Researcher: The target is a bacterial response regulator with CheY-like receiver, AAA-type ATPase and DNA-binding domains; this sequence may be just one domain.

Target: MGYSKLLVVDDEQAFLSVMQKRLSRRGIDVSLAKSGEEAITEITETRDFDVVILDVRMPGLDGIQVLKEIKKISPQTQVIVLTAHPSFEAALEVTNLGAFAYLIKPCDFEELVTKVLQAAARRRRPPGCLSPVLEQQYFEETR

Starting binder: QRERLLALFIELLQEVMQEAPDASDEERRRILKVFQKFYKRFMQNGEEPTKEELFEEFERFMEEN

The two are predicted to dock like this:
């Protein structure tokens, strides 16, 4: 019932294939996009993604622009930036733009799943109305 | 090394922002500016703290700023 709907954006097909398999086995509804343009198209057409995993490579121009466009089209969609080329300036910028998290590749898979589930839970609750009891019940139901 | 220190700062940044999920845009910008000042201070000094030491130093830095 409460399946998290996730879009994974990466230009590396092998990464997308692995992520789709592993995340789907955890009960997450996974869609894929191999470019920023493809991701924007998917979000515009579907609009019900809870979470986007956005891999930005250097030059990371497309990744930051994609983040901006996602927040413009679907402000409630939570974005997790995942990058092999971290920088402090990029971390500050994506955080200021409202990204849920900025993670460094390679990332522990269990940590990634935890972040996805936390982001999905944030998307489904009204801002400023957090209930510890409801949050705990939601997490237990989506395991 | 600087790469490992960068990773610690990124982790700290995320934990700080997760503790204030309902921060207004203005409050978020203020926290980020303070965090940026903190980062520059540590990167210039060449210190290599543990995670706990870094988080404790940031809490003190926030109280002063």
């Amino acid at each position: 019932m409460g399946y998290s709907k996730l879009l994974v954006v990466d230009d590396e097909q092998a990464f997308l294939s692995v992520m789709q398999k592993r995340l789907s086995r955890r009960g997450i509804d996974v869609s894929l996009a191999k470019s920023g343009e493809e991701a924007i198209t998917e979000i515009t057409e579907t609009r019900d993604f809870d979470v986007v995993i956005l891999d930005v490579r250097m030059p990371g121009l497309d990744g930051i622009q994609v983040l901006k466009e996602i927040k413009k089209i679907s402000p409630q969609t939570q974005v997790i930036v995942l990058t092999a080329h971290p920088s402090f300036e990029a971390a500050l910028e994506v955080t200021n733009l409202g990204a849920f998290a900025y993670l460094i590749k390679p990332c522990d898979f269990e940590e990634l799943v935890t972040k996805v589930l936390q982001a999905a839970a944030r998307r489904r609750r009204p801002p400023g109305c957090l209930s510890p009891v409801l949050e705990q019940q939601y997490f237990e139901e989506t395991r | 090394q600087r790469e490992r220190l960068l990773a610690l700062f990124i982790e700290l940044l995320q934990e700080v922002m997760q503790e204030a999920p309902d921060a207004s845009d203005e409050e978020r910008r203020r926290i980020l500016k303070v965090f940026q000042k903190f980062y520059k201070r540590f990167m210039q000094n060449g210190e290599e703290p543990t995670k706990e030491e870094l988080f404790e130093e940031f809490e003190r830095f926030m109280e002063e700023n």

Modeller: All structures and binding changes here are computed predictions, not measurements.

Researcher: Binder Asp22 touches target Gly128, Arg28 meets Asn96, Leu32 meets Thr95 and Asn96, and Gln36 meets Phe88 and Leu92. Do D22E, R28V, L32K and Q36R together reduce affinity?

Modeller: Yes, predicted affinity decreases, and no reliable pose emerges. Positive charges may suit this largely nonpolar target helix poorly, but no mutation is isolated. The starting binder remains the baseline.

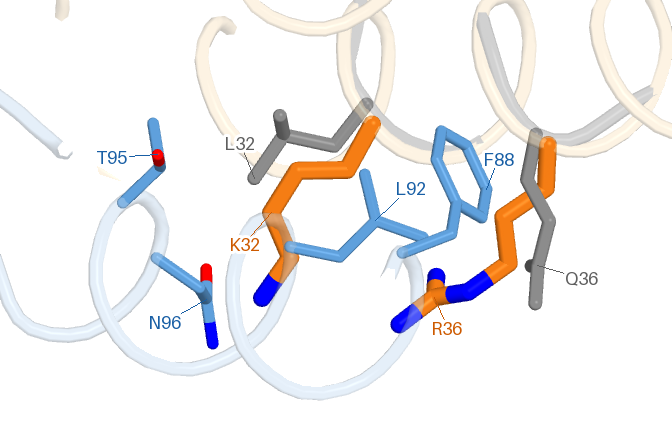
L32K and Q36R overlaid on the earlier pose, with old side chains gray, new ones orange, and target Phe88, Leu92, Thr95 and Asn96 blue. In every panel, a dashed line is a polar contact in that particular model; the discussion ignores those that don't recur across predictions.

Researcher: Binder Leu6 rests against target Pro86, Ser87 and Phe88, Leu13 against Ala91, Leu92 and Thr95, and Tyr39 against Phe88. Gln14 touches Ala101 and Tyr102, hydrogen-bonding to the latter's backbone. Is binding impaired by L6A, L13P, Q14I and Y39F?

Modeller: Yes, severely in the prediction, with no dependable placement. Proline could disrupt the binder's first helix, and isoleucine's side chain cannot hydrogen-bond.

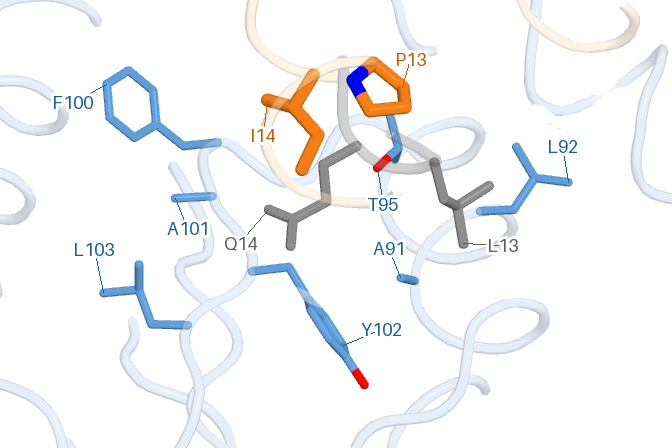
Q14I and L13P near target Ala91, Leu92, Thr95, Ala101 and Tyr102.

Researcher: Glu64, in the binder's third helix, has no lasting target contact. Good or bad for binding: E64Q?

Modeller: Neither, as predicted. Gln64 also stays clear, so its charge probably matters little. Binder Ile10 loses contact with target Ala91. The baseline stands.

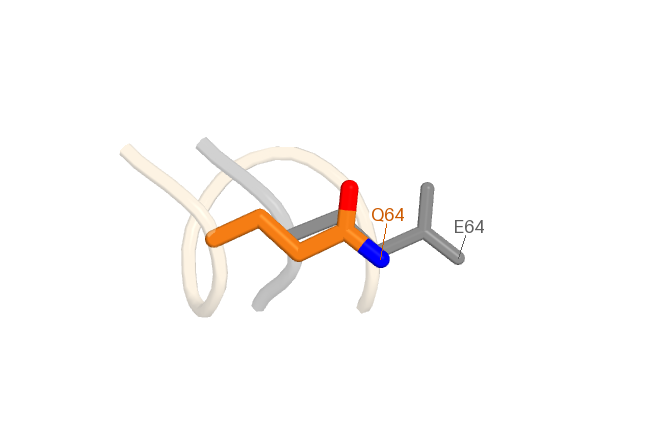
E64Q, with no target residue close enough to draw.

Researcher: Binder Gln14 lies against the target strand at Ala101 and Tyr102. Does Q14N alone make it bind better?

Modeller: Yes, predicted binding goes up. Asn14 keeps the Ala101 contact and the hydrogen bond to Tyr102's backbone. Binder Met17 gains target Thr95 and Gln18 gains Phe100, while Ile10 loses Ala91. The shorter amide may let the helix settle closer. This becomes the baseline.

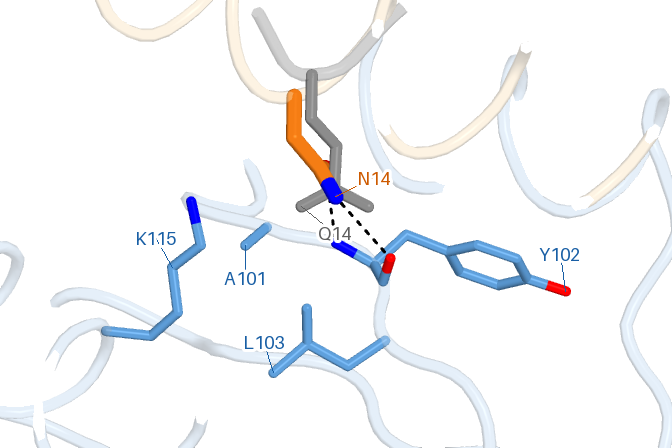
Q14N beside target Ala101, Tyr102, Leu103 and Lys115.

Researcher: Binder Ala7 grazes target Ile104, Met17 touches Thr95, Gln18 touches Phe100, and Phe35 touches Phe88. Do A7I, M17Y, Q18R and F35I lower affinity?

Modeller: Yes, predicted affinity falls sharply. Ile7 and Ile35 keep their partners, but binder Leu6 loses target Ser87. Tyr17 moves to target Gly98, Ala99 and Phe100 and hydrogen-bonds to Gln78. Binder Arg18 sits near target Arg122, so repulsion may contribute.

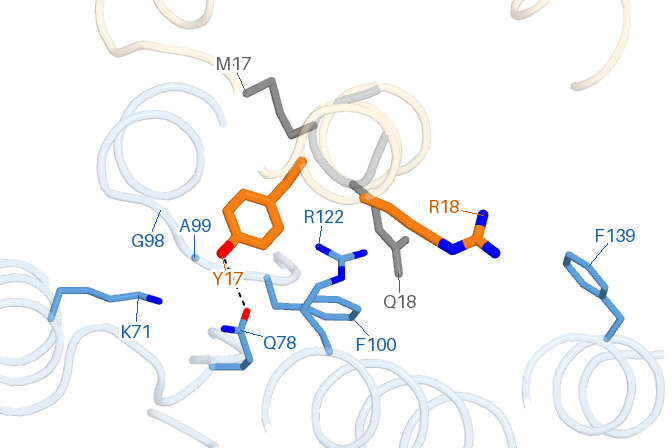
M17Y and Q18R near target Gln78, Phe100 and Arg122, with the old binder overlaid on the new pose.

Researcher: Binder Asn14 and Arg28 hydrogen-bond to the target backbone at Tyr102 and Asn96, respectively, while Met17 and Gln18 meet Thr95 and Phe100. Do N14Q, M17L, Q18N and R28E impair binding?

Modeller: Yes, predicted binding is greatly impaired, and the pose is uncertain. This undoes the favorable Q14N, and glutamate cannot donate arginine's hydrogen bond. Either could contribute.

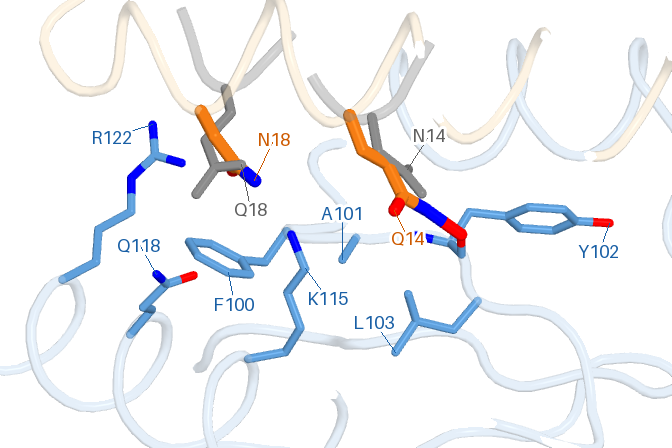
N14Q and Q18N near target Phe100, Ala101, Tyr102 and Arg122.

Researcher: Binder Leu6 covers target Pro86 through Phe88, Ile10 meets Tyr102 and Ile104, Gln18 meets Phe100, and Leu32 meets Thr95 and Asn96. Good or bad: L6G, I10L, Q18L and L32I?

Modeller: Very bad for predicted binding, with no convincing pose. Glycine removes a nonpolar side chain and tends to loosen helices, though the other mutations may share responsibility.

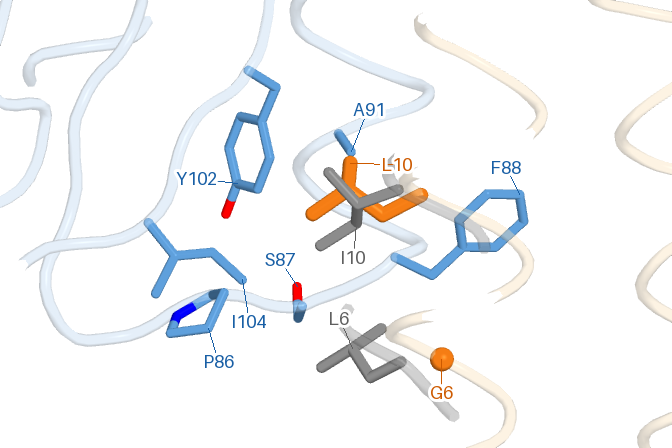
I10L and L6G near target Pro86, Phe88, Tyr102 and Ile104.

Researcher: Asp25, in the binder's second helix, makes no consistent target contact. Does D25R improve binding?

Modeller: No, predicted binding stays about the same. Arg25 finds no partner either, which probably explains why reversing the charge is tolerated. The baseline is unchanged.

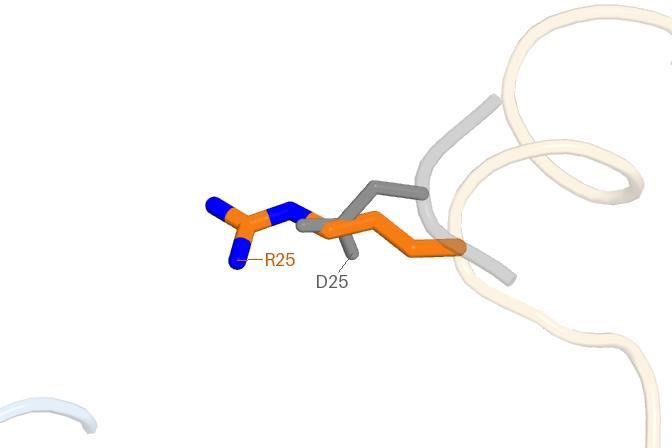
D25R, with no target residue within drawing range.

Researcher: Binder Phe9 has no steady hold on the target. Does F9M reduce affinity?

Modeller: No, predicted affinity seems steady. Met9 reaches target Phe88 and binder Leu32 gains Leu92, while binder Gln36 loses Phe88. These shifts may offset each other. Phe9 stays.

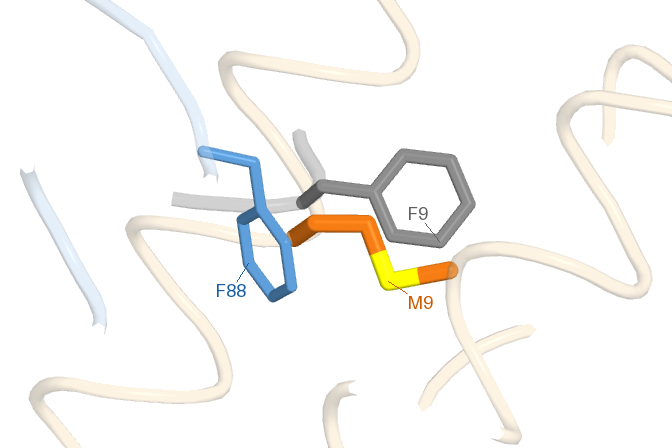
F9M beside target Phe88.

Researcher: Binder Gln18 touches target Phe100, Pro21 brushes Arg122, Asp25 has no steady partner, and Gln36 touches Phe88 and Leu92. Is binding impaired by Q18F, P21R, D25R and Q36G?

Modeller: Not at all; it's predicted to be enhanced. Phe18 lies against target Phe100 and Gln118, and Arg21's backbone hydrogen-bonds to target Arg122. Arg25 remains free, and Gly36 only skims Leu92. Binder Phe9 gains target Phe88, and Leu13 trades Thr95 for Phe88 and Leu92, while Arg28 loses its packing against Asn96.

Aromatic packing and the new hydrogen bond plausibly help, but only D25R has appeared alone, with little effect. All four enter the baseline.

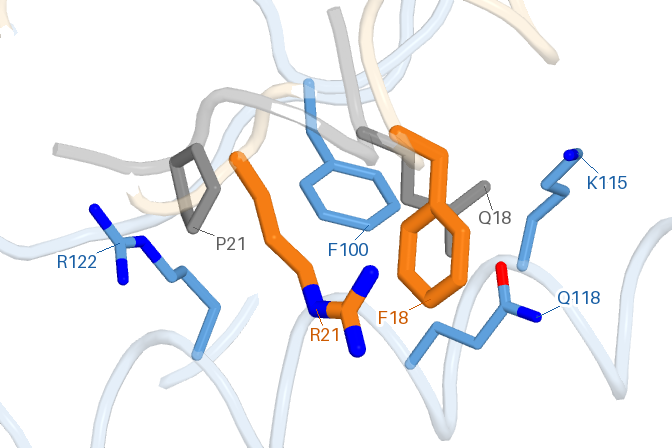
Q18F and P21R near target Phe100, Gln118 and Arg122.

Researcher: Glu63, in the binder's third helix, has no persistent target contact. Good or bad: E63A?

Modeller: Neither, in the prediction. Ala63 is equally uninvolved, suggesting this end contributes little to the interface. Glu63 is retained.

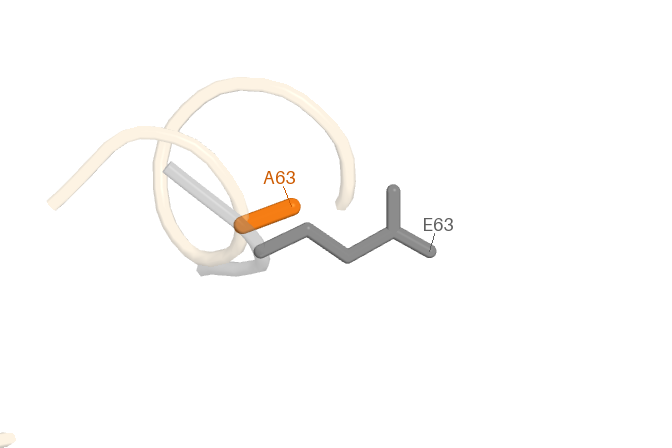
E63A, with no target residue near enough to show.

Researcher: Binder Leu6, Phe9 and Phe35 all touch target Phe88, with Leu6 also reaching Pro86 and Ser87. Arg21's backbone bonds to target Arg122. Do L6Y, F9M, R21P and F35W strengthen binding?

Modeller: No, predicted binding is much worse, without a trustworthy pose. The larger side chains may crowd Phe88, and proline restricts the binder's loop. F9M is a less likely cause, having been tolerated alone.

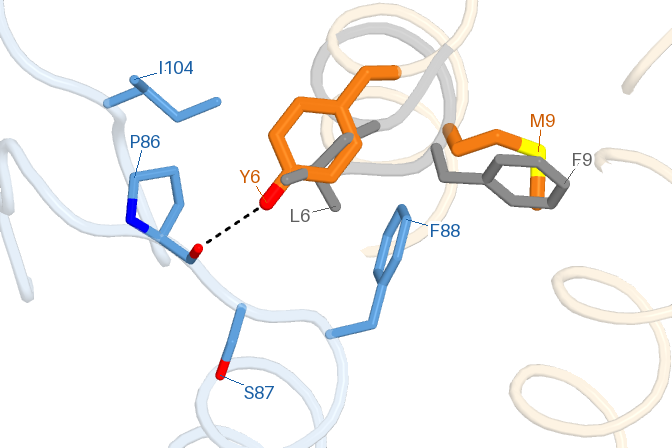
L6Y and F9M near target Pro86, Ser87, Phe88 and Ile104.

Researcher: Phe35, in the binder's second helix, leans on target Phe88. Does F35L alone reduce affinity?

Modeller: No, predicted affinity increases. Leu35 only brushes target Phe88 and Leu92, and binder Leu13 loses Leu92, so the contacts don't explain the gain. F35L joins the baseline.

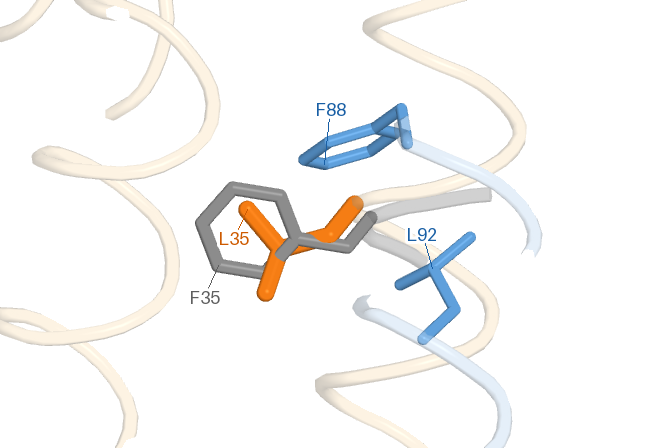
F35L beside target Phe88 and Leu92.

Researcher: Binder Asn14 touches target Ala101 and bonds to Tyr102's backbone. Is binding impaired by N14S?

Modeller: Yes, the prediction has it impaired. Ser14 loses both interactions and hydrogen-bonds to target Lys115 instead. Serine is probably too short to reach the strand as asparagine and glutamine do. Asn14 stays.

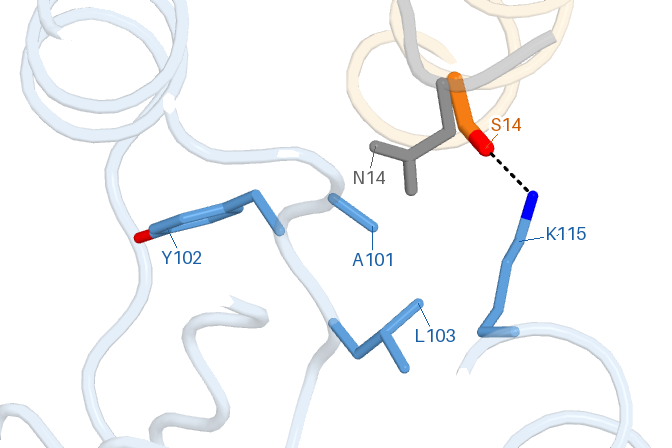
N14S near target Ala101, Tyr102 and Lys115.

Researcher: Binder Ile10 meets target Tyr102 and Ile104, Leu13 meets Phe88 and Ala91, and Tyr39 meets Phe88. Asp22 now forms salt bridges with target Arg122 and Arg125. Good or bad: I10L, L13V, D22N and Y39L?

Modeller: Very bad for predicted binding. Leu10 and Leu39 keep their partners, but Val13 only grazes target Leu92 and Thr95, and neutral Asn22 loses the salt bridges. Thinner packing and lost charge pairing could both matter.

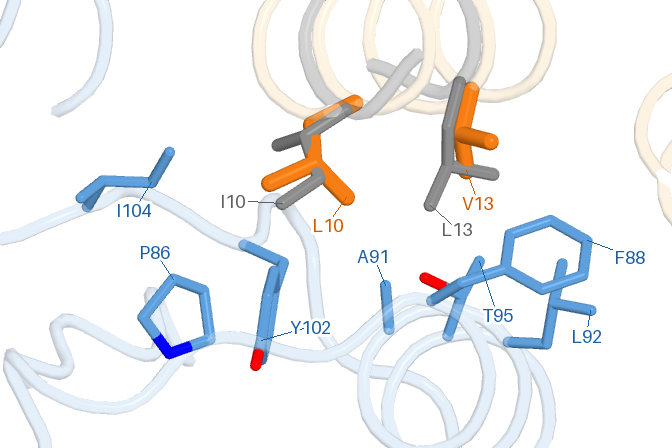
I10L and L13V near target Phe88, Ala91, Tyr102 and Ile104.

Researcher: Binder Ile10 sits against target Tyr102 and Ile104, Phe18 against Phe100 and Gln118, and Asp22 pairs with Arg122 and Arg125. Leu35 skims Phe88 and Leu92. Do I10E, F18Y, D22E and L35A improve binding?

Modeller: No, predicted binding drops steeply, and the placement is unreliable. Burying glutamate in Ile10's nonpolar site would be costly, though its effect isn't separated from the rest.

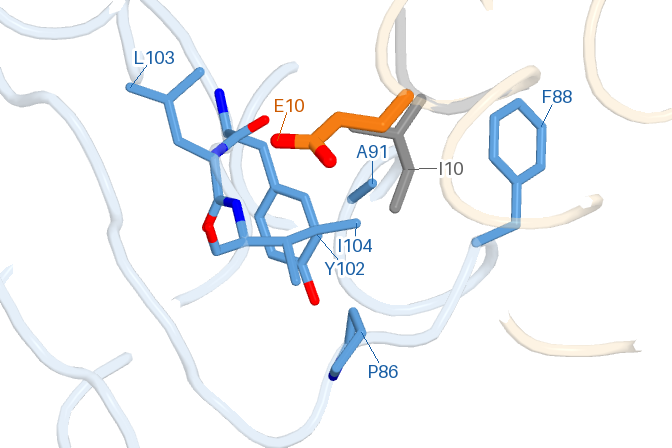
I10E overlaid on the earlier pose, near target Tyr102 and Ile104.

Researcher: In this baseline, binder Phe9 does touch target Phe88. Does F9M reduce affinity here?

Modeller: No, predicted affinity again holds steady. Met9 keeps that contact, suggesting either nonpolar side chain serves. Binder Leu13 and Leu32 gain target Leu92, and Arg21 packs against target Arg122, without a clear benefit. The baseline keeps Phe9.

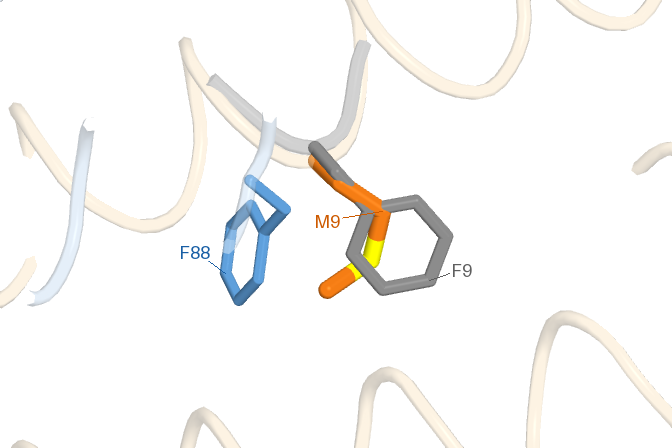
F9M next to target Phe88.

Researcher: Which design is best overall?

Modeller: The baseline carrying Q14N, Q18F, P21R, D25R, F35L and Q36G. It is predicted to bind far better than the start, with a confidently modelled interface.

Its sequence: QRERLLALFIELLNEVMFEARDASREERRRILKVLGKFYKRFMQNGEEPTKEELFEEFERFMEEN

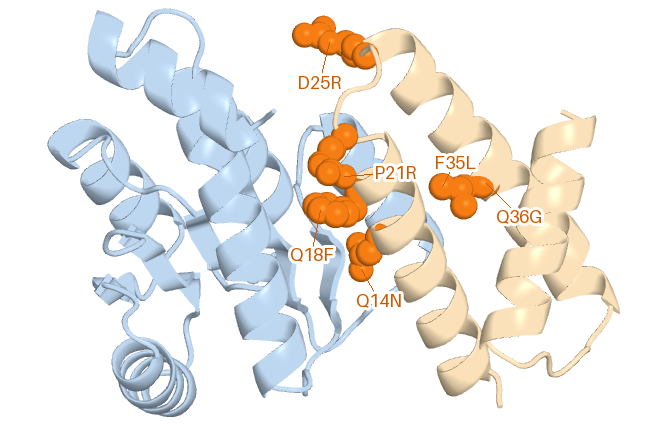
The final complex, with the target pale blue, the binder pale orange, and side chains that differ from the start as orange spheres.

Researcher: What does this target want from a binder?

Modeller: The predictions favor a largely nonpolar face: binder Leu6, Phe9 or Met9, Leu13 and Tyr39 around target Phe88, Ile10 against Tyr102 and Ile104, and Met17 and Leu32 against Thr95. At binder position 35, leucine is preferred to phenylalanine.

They also favor a short amide, binder Asn14, bonding to the backbone of target Tyr102. The best design adds aromatic Phe18 against target Phe100, a backbone hydrogen bond from Arg21 to target Arg122, and acidic Asp22 facing target Arg122 and Arg125, though none of these is isolated. Binder positions 25, 63 and 64 appear tolerant.

The predictions argue against serine at binder position 14. More tentatively, since the mutations come in groups, they disfavor proline or glycine in the binder's first helix, charges at positions 10 and 32, extra bulk at 6 and 35, arginine at 18, and losing the negative charge at 22.